User: What is the target, and where does the binder sit on it?

Expert: It is a bacterial thioredoxin, a small redox protein. The site spans a helical stretch near its N-terminus, the loop that follows, and a neighbouring helix.

User: Here is the target: MTIATTSDSRFAADVLGSDLPVLVDFTAERCGPCRMIAPVLEQIAAEHQGRMRILSLDVAANPVTTGEYQVMGTPTLALFVGGERVVRLVGAKSRVAILREVEPHLPGENR

And here is the starting design, a 74-residue minibinder: SELKERAIRAFEEVFAESGPGEAPREFLRKLREGEPSERFIRIALKQADMMESMSPEEREEGARDLIYLLDRLR

Predicted starting complex, target first:
Amino acid sequence: MTIATTSDSRFAADVLGSDLPVLVDFTAERCGPCRMIAPVLEQIAAEHQGRMRILSLDVAANPVTTGEYQVMGTPTLALFVGGERVVRLVGAKSRVAILREVEPHLPGENR
Amino acid sequence: SELKERAIRAFEEVFAESGPGEAPREFLRKLREGEPSERFIRIALKQADMMESMSPEEREEGARDLIYLLDRLR
Repeated sequence: MTIATTSDSRFAADVLGSDLPVLVDFTAERCGPCRMIAPVLEQIAAEHQGRMRILSLDVAANPVTTGEYQVMGTPTLALFVGGERVVRLVGAKSRVAILREVEPHLPGENR
Repeated sequence: SELKERAIRAFEEVFAESGPGEAPREFLRKLREGEPSERFIRIALKQADMMESMSPEEREEGARDLIYLLDRLR
């Protein structure tokens, strides 16, 4: 499953106003670790349809959101629930490490 | 309400750049005339702060997205 993008102008609607938890991948071009976690995020997105959305945001093209949430390096994963950031993971993390932090915030596994 | 009035003032200021487009005017109209939820107002206020650093084109797109969100969260 391909990860859709968001932007400074779309962030309020895509992320803050979402009725599902949203995991935002703050990413960059020319970032080896960012490329390493992309397939992991695609797998997680496919496995959790209906429980959360995963979106990416390019930090160079979107300095306003990047600055607001104090993202200092890429990749950084941030989980938003009800408009609030509840998880921040800095650096390339394994699938297990990501899900350990994210899963407690998701609605139940049955849709 | 006080939160609604804060949001109106914030967006009037952000959209004060000369010749605001159709979406900013429509958003302000809907905001003034409606009774938006507190959840929406808090999201909108954060977006207004962020819009101060955006281009006019980005603000126009953002206003369209806020109209969509307002209709959805009313």

How do they meet?

Expert: Binder helices 3 and 4, with the loop between them, face target residues from D8 to S18, along with V64, T65 and E68. All structures and effects on binding here come from computer prediction, and none is measured.

User: If you tried P24->A and Y68->E in the binder, what would you anticipate? Neither P24, in helix 2, nor Y68, in helix 4, steadily touches the target.

Expert: Essentially no change in predicted binding, so the start remains the working design. Neither new side chain finds a partner. Elsewhere, binder M50 reaches target E68 and binder R72 hydrogen-bonds to the backbone of target A13, without evident benefit.

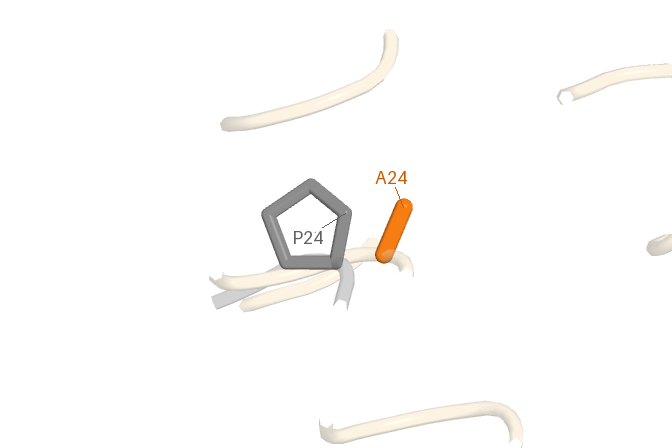
The P24->A edit, with no target residue near enough to draw; close-ups show old side chains in gray, new ones in orange and target residues in blue. These views use one predicted model apiece and draw its polar contacts as dashes; only those that persist from model to model count as bonds in the text.

User: Would G34->R, M54->F and Y68->E leave binding unaffected? Of these, only M54, in the loop after helix 3, has steady contacts, with target D8 and S9.

Expert: Yes, predicted binding is about the same, and the edits are not kept. F54 adds target V64 to those contacts, while binder R34 and E68 make none.

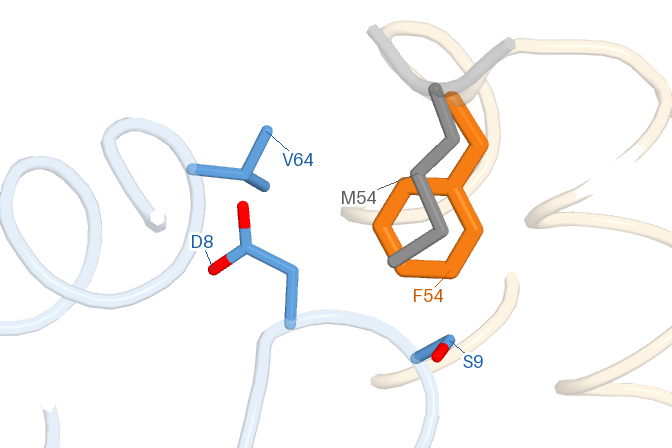
The M54->F edit beside target D8, S9 and V64.

User: Is the Q47->I, S53->M variant stronger or weaker than the working design? In helix 3, Q47 hydrogen-bonds to the backbone of target S9 and rests against A12, while S53 touches target V64.

Expert: Weaker, by prediction, and it cannot be placed reliably on the target. Branched isoleucine may fit poorly at 47, or methionine may crowd 53.

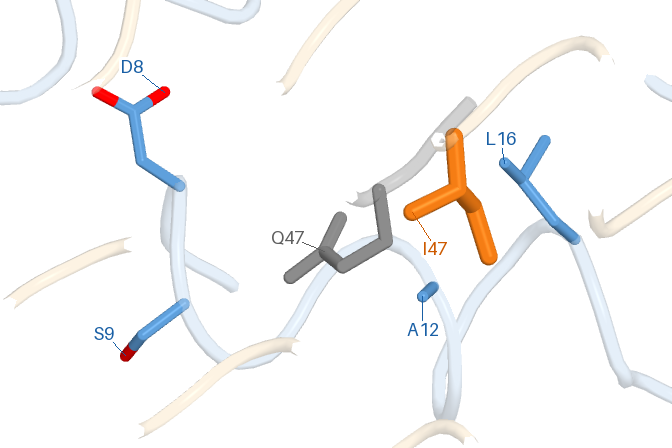
The Q47->I edit near target D8, S9, A12 and L16.

User: Are Q47->M, D49->E and Y68->E expected to enhance or reduce affinity? Q47 meets target S9 and A12, whereas D49, also in helix 3, and Y68 have no steady partner.

Expert: They are expected to enhance it, and this becomes the working design. M47 gives up the hydrogen bond but lies against target S9 and A12, where a flexible nonpolar chain plausibly suits the small alanine. Binder E49 comes close to target E68, an unfavorable pairing of like charges, and binder E68 makes no steady contact. M47 is a plausible source of the gain, but it is not isolated.

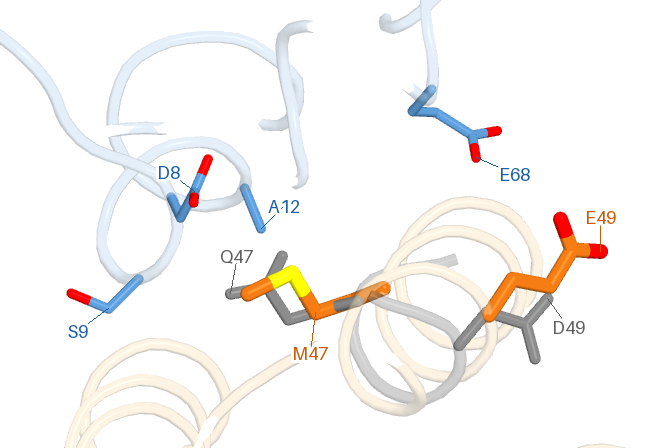
The Q47->M and D49->E edits with target D8, S9, A12 and E68.

User: What would you anticipate from I43->N and R72->L? I43, in helix 3, lies against target A12 and L16, and R72, in helix 4, hydrogen-bonds to the backbone of target G17.

Expert: A steep predicted decline, with no dependable bound structure. Asparagine puts a polar group on a nonpolar patch, and leucine cannot make arginine's hydrogen bond. Either could be responsible.

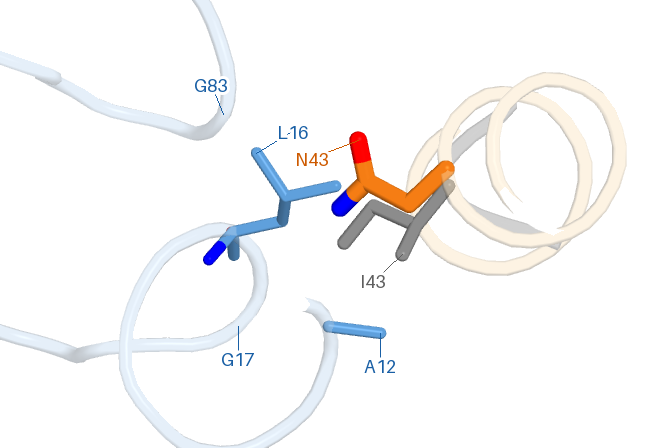
The I43->N edit laid onto the working design's pose, near target A12, L16, G17 and G83.

User: Would K46->N and M54->Q leave binding unaffected? K46, in helix 3, forms a salt bridge with target E68, and M54 now touches target D8 and V64.

Expert: No, predicted binding drops sharply, and the placement becomes uncertain. Asparagine lacks lysine's charge and reach, while glutamine probably covers the valine less well.

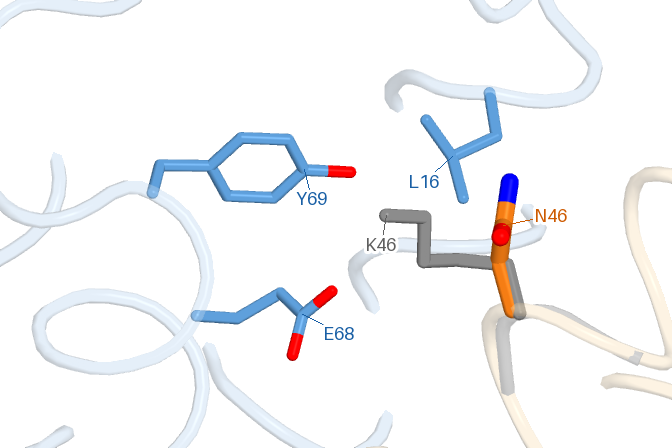
The K46->N edit laid onto the working design's pose, near target L16, E68 and Y69.

User: Is the M54->Q, G62->A, L69->F variant stronger or weaker? M54 meets target D8 and V64, and in helix 4, G62 grazes target S9 and L69 sits against target G17.

Expert: It is predicted to be much weaker, with no trustworthy arrangement. Besides the more polar residue at 54, two side chains grow where the helix approaches the target, so crowding is possible.

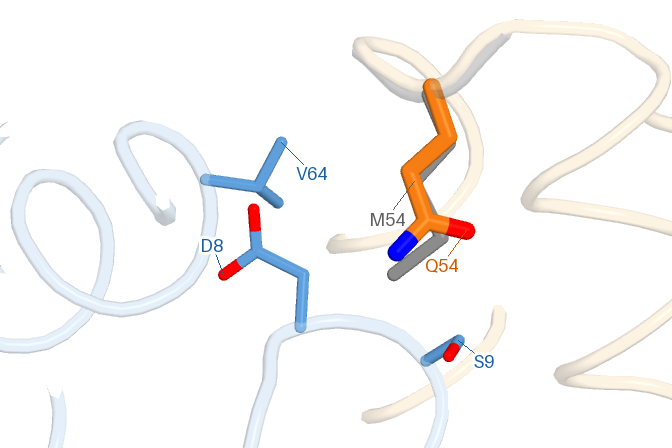
The M54->Q edit laid onto the working design's pose, near target D8, S9 and V64.

User: Should I43->L and M47->Y enhance or reduce affinity? I43 touches target A12 and L16, and M47 touches target S9 and A12.

Expert: They are expected to reduce it greatly, and no clear binding mode emerges. Both positions border target A12, so a reshaped side chain and a bulky ring may disturb one shared fit.

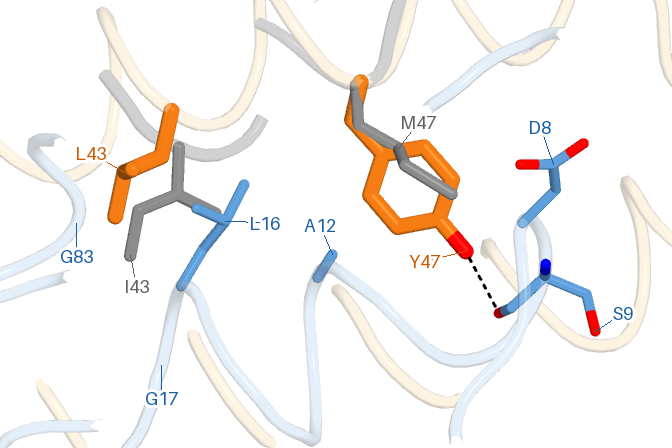
The M47->Y and I43->L edits with target D8, S9, A12, L16, G17 and G83.

User: What would you anticipate from P20->E, G34->R and E49->K? P20 and G34 are loop residues with no steady target contact, and E49 sits near target E68.

Expert: A large predicted improvement, and all three enter the working design. K49 forms a salt bridge with target E68, while E20 and R34 stay off the target. Binder D65 gains contact with target S9 and a hydrogen bond to the A13 backbone, and M47 loses target S9. Turning repulsion into attraction is the likeliest explanation, though the loop edits may contribute.

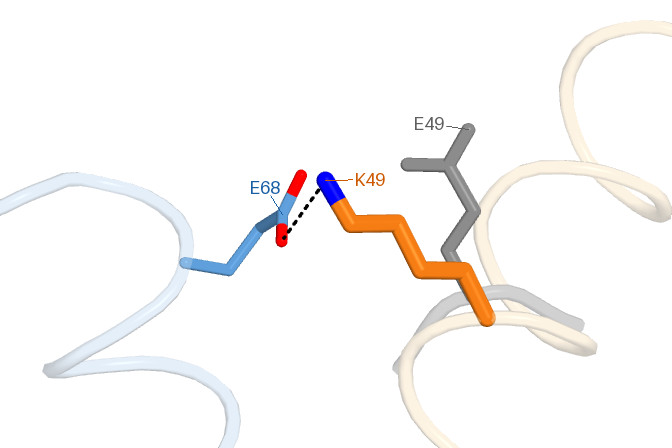
The E49->K edit beside target E68.

User: Would M50->L and E61->W leave binding unaffected? M50, in helix 3, spans target V64, T65 and E68, and E61, in helix 4, hydrogen-bonds to target S9.

Expert: No, computed binding falls a long way, and the complex is poorly defined. Leucine may be too short to span three residues, and tryptophan replaces a hydrogen-bond acceptor with a large ring.

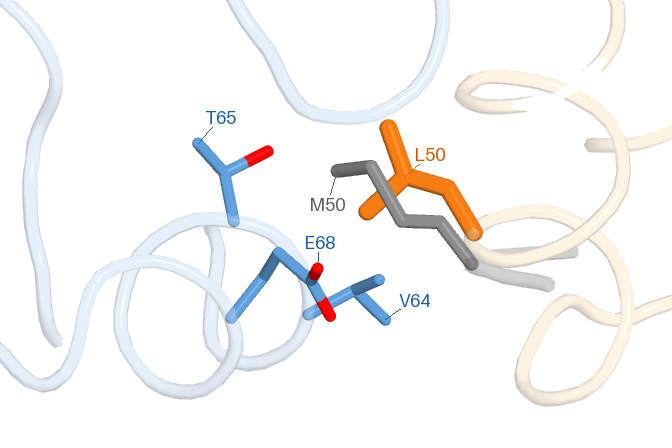
The M50->L edit with target V64, T65 and E68.

User: Is the P24->A, M54->F variant stronger or weaker? P24 has no steady partner, and M54 touches target D8 and V64.

Expert: Stronger, as modelled, and it becomes the working design. F54 covers target D8, S9 and V64, perhaps because its ring fills the space between the two target helices, while A24 makes no steady contact. Each edit appears earlier in a variant that makes no difference, so the benefit may depend on their pairing or on the edits adopted since.

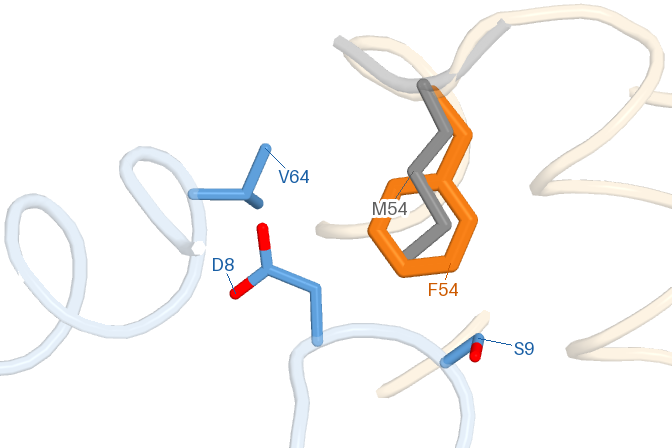
The M54->F edit with target D8, S9 and V64.

User: Are M47->E, F54->M and E68->Y expected to enhance or reduce affinity? M47 rests on target A12, F54 covers target D8, S9 and V64, and binder E68 brushes target A13.

Expert: A severe reduction is expected, and the binder's position is unresolved. Two edits restore starting residues, while the third puts a charge against nonpolar target A12. That may be costly, but so may losing the ring at 54.

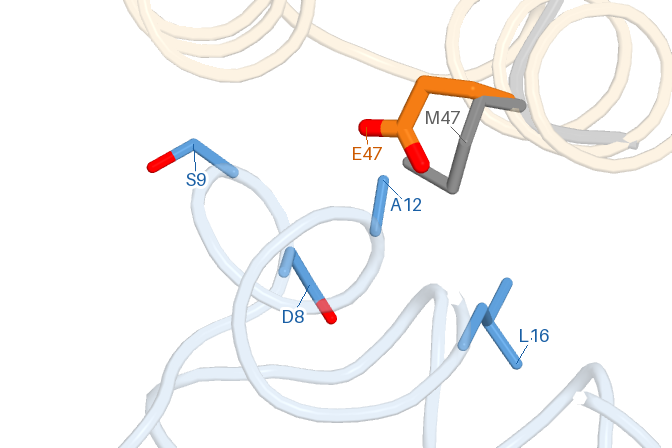
The M47->E edit laid onto the working design's pose, near target D8, S9, A12 and L16.

User: What would you anticipate from K46->A and F54->L? K46 bridges to target E68 and touches target Y69, and F54 meets target D8, S9 and V64.

Expert: A large predicted decline, without a reliable model of the complex. Alanine cannot form the salt bridge, and leucine offers less surface than the ring. The two losses cannot be separated.

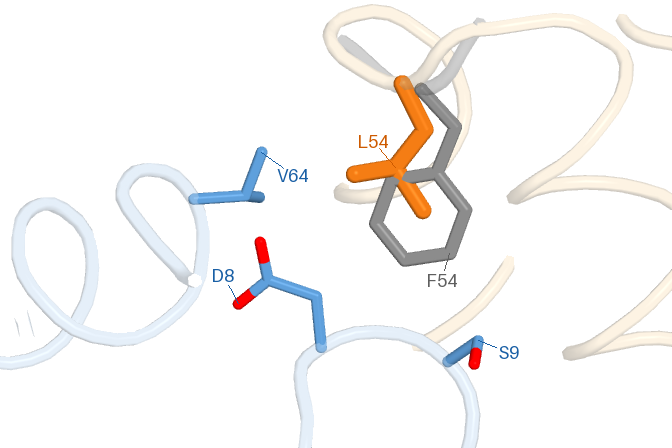
The F54->L edit laid onto the working design's pose, near target D8, S9 and V64.

User: Would I43->V, D65->N and L69->D leave binding unaffected? I43 touches target L16. D65, in helix 4, meets target S9, R10 and A13 and hydrogen-bonds to the A13 backbone. L69 covers target A12, A13 and G17.

Expert: No, predicted binding drops heavily, and no convincing placement remains. Burying aspartate against alanines and glycine seems especially unfavorable, though valine also shortens 43 and asparagine removes a negative charge near target R10.

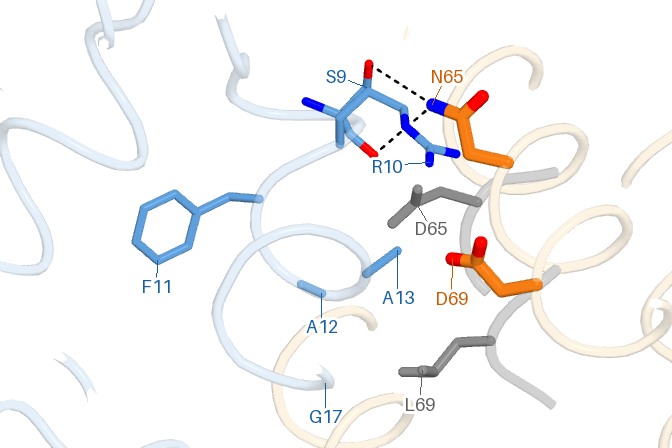
The D65->N and L69->D edits with target S9, R10, F11, A12, A13 and G17.

User: Is the S53->F, E61->Q, L69->I variant stronger or weaker? S53 touches target V64, E61 hydrogen-bonds to target S9, and L69 covers target A12, A13 and G17.

Expert: Far weaker, according to the prediction. F53 and I69 keep the same partners, but Q61 loses steady contact. Binder M50 leaves target E68 and F54 leaves target V64, while binder R39 reaches target G82 and binder E58 moves away from like-charged target D8. The lost hydrogen bond may matter, as may crowding of F54 by the new ring.

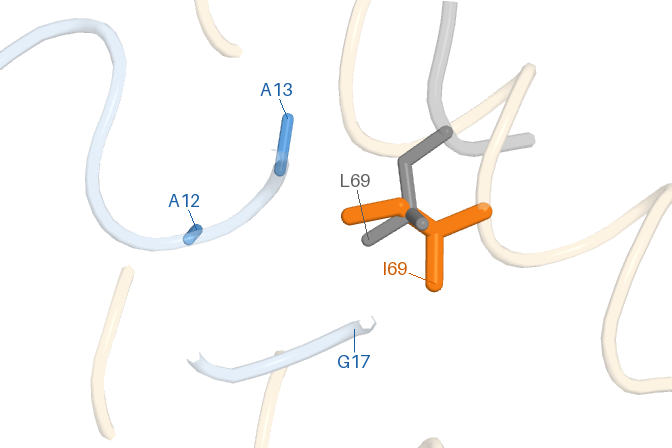
The L69->I edit with target A12, A13 and G17.

User: Should F54->S and L66->T enhance or reduce affinity? F54 covers target D8, S9 and V64, and L66, in helix 4, only skims target A12.

Expert: They are expected to reduce it sharply, leaving the docking uncertain. Serine probably leaves the ring's space empty, and threonine may weaken the helix.

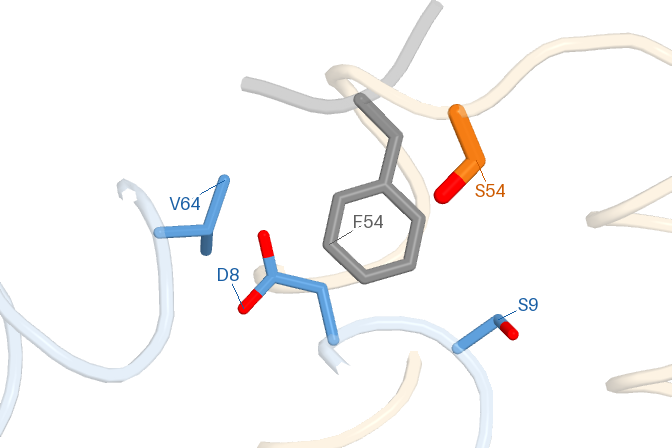
The F54->S edit with target D8, S9 and V64.

User: What would you anticipate from D65->P and R72->Q? D65 touches target S9, R10 and A13 and hydrogen-bonds to the A13 backbone, and R72 hydrogen-bonds to the backbone of target A13 and G17.

Expert: A major predicted decline. P65 keeps only target R10, and Q72 just grazes target G17. Binder E61 loses its hydrogen bond and L69 leaves target A12, although I43, K46 and M47 in helix 3 each gain a contact. Helix 4 seems to lose its hold, through the missing hydrogen bonds, distortion by proline, or both.

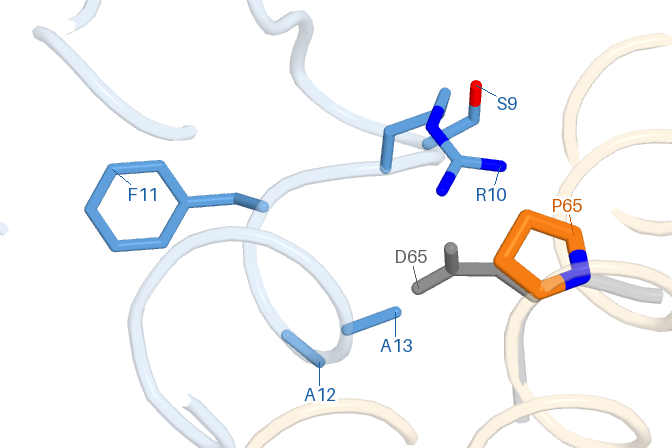
The D65->P edit with target S9, R10, F11, A12 and A13.

User: Which design is best overall?

Expert: The one carrying P20->E, P24->A, G34->R, Q47->M, D49->K, M54->F and Y68->E. It is predicted to bind far better than the start, with a confidently modelled interface.

Its sequence is: SELKERAIRAFEEVFAESGEGEAAREFLRKLREREPSERFIRIALKMAKMMESFSPEEREEGARDLIELLDRLR

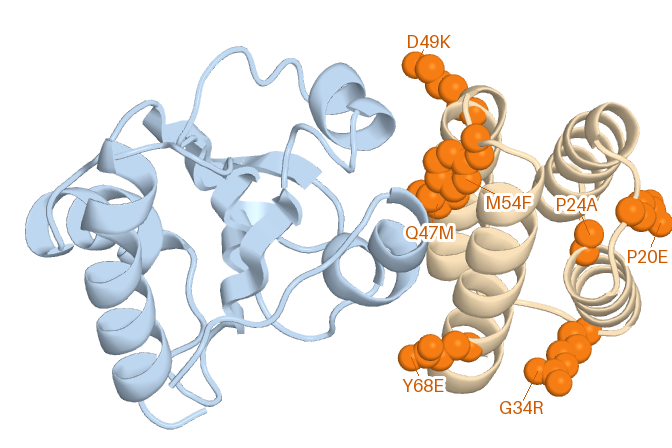
The final complex, with the target in pale blue, the binder in pale orange and side chains that differ from the start as orange spheres.

User: What does this target want from a binder?

Expert: Edits always come in groups, so preferences at single positions are inferences. The predictions favor nonpolar side chains of particular shapes: binder I43 on target L16, M47 on A12, M50 across V64, T65 and E68, F54 over D8, S9 and V64, and L69 over A12, A13 and G17. Binder position 53 seems best kept small.

Around these, they favor binder K46 for a salt bridge to target E68. Lysine also looks preferable to an acid at binder position 49, though its own bridge is not among the final design's contacts. Binder E61 hydrogen-bonds to target S9, and binder R39, D65 and R72 to the target backbone at S18, A13 and G17.

The predictions disfavor polar or charged residues on the nonpolar patches, extra bulk at binder positions 47, 53, 61 and 69, proline within helix 4, and giving up those salt-bridge and hydrogen-bond partners. Even mild swaps such as isoleucine to leucine appear in much weaker predicted variants, so shape probably matters as well as hydrophobicity.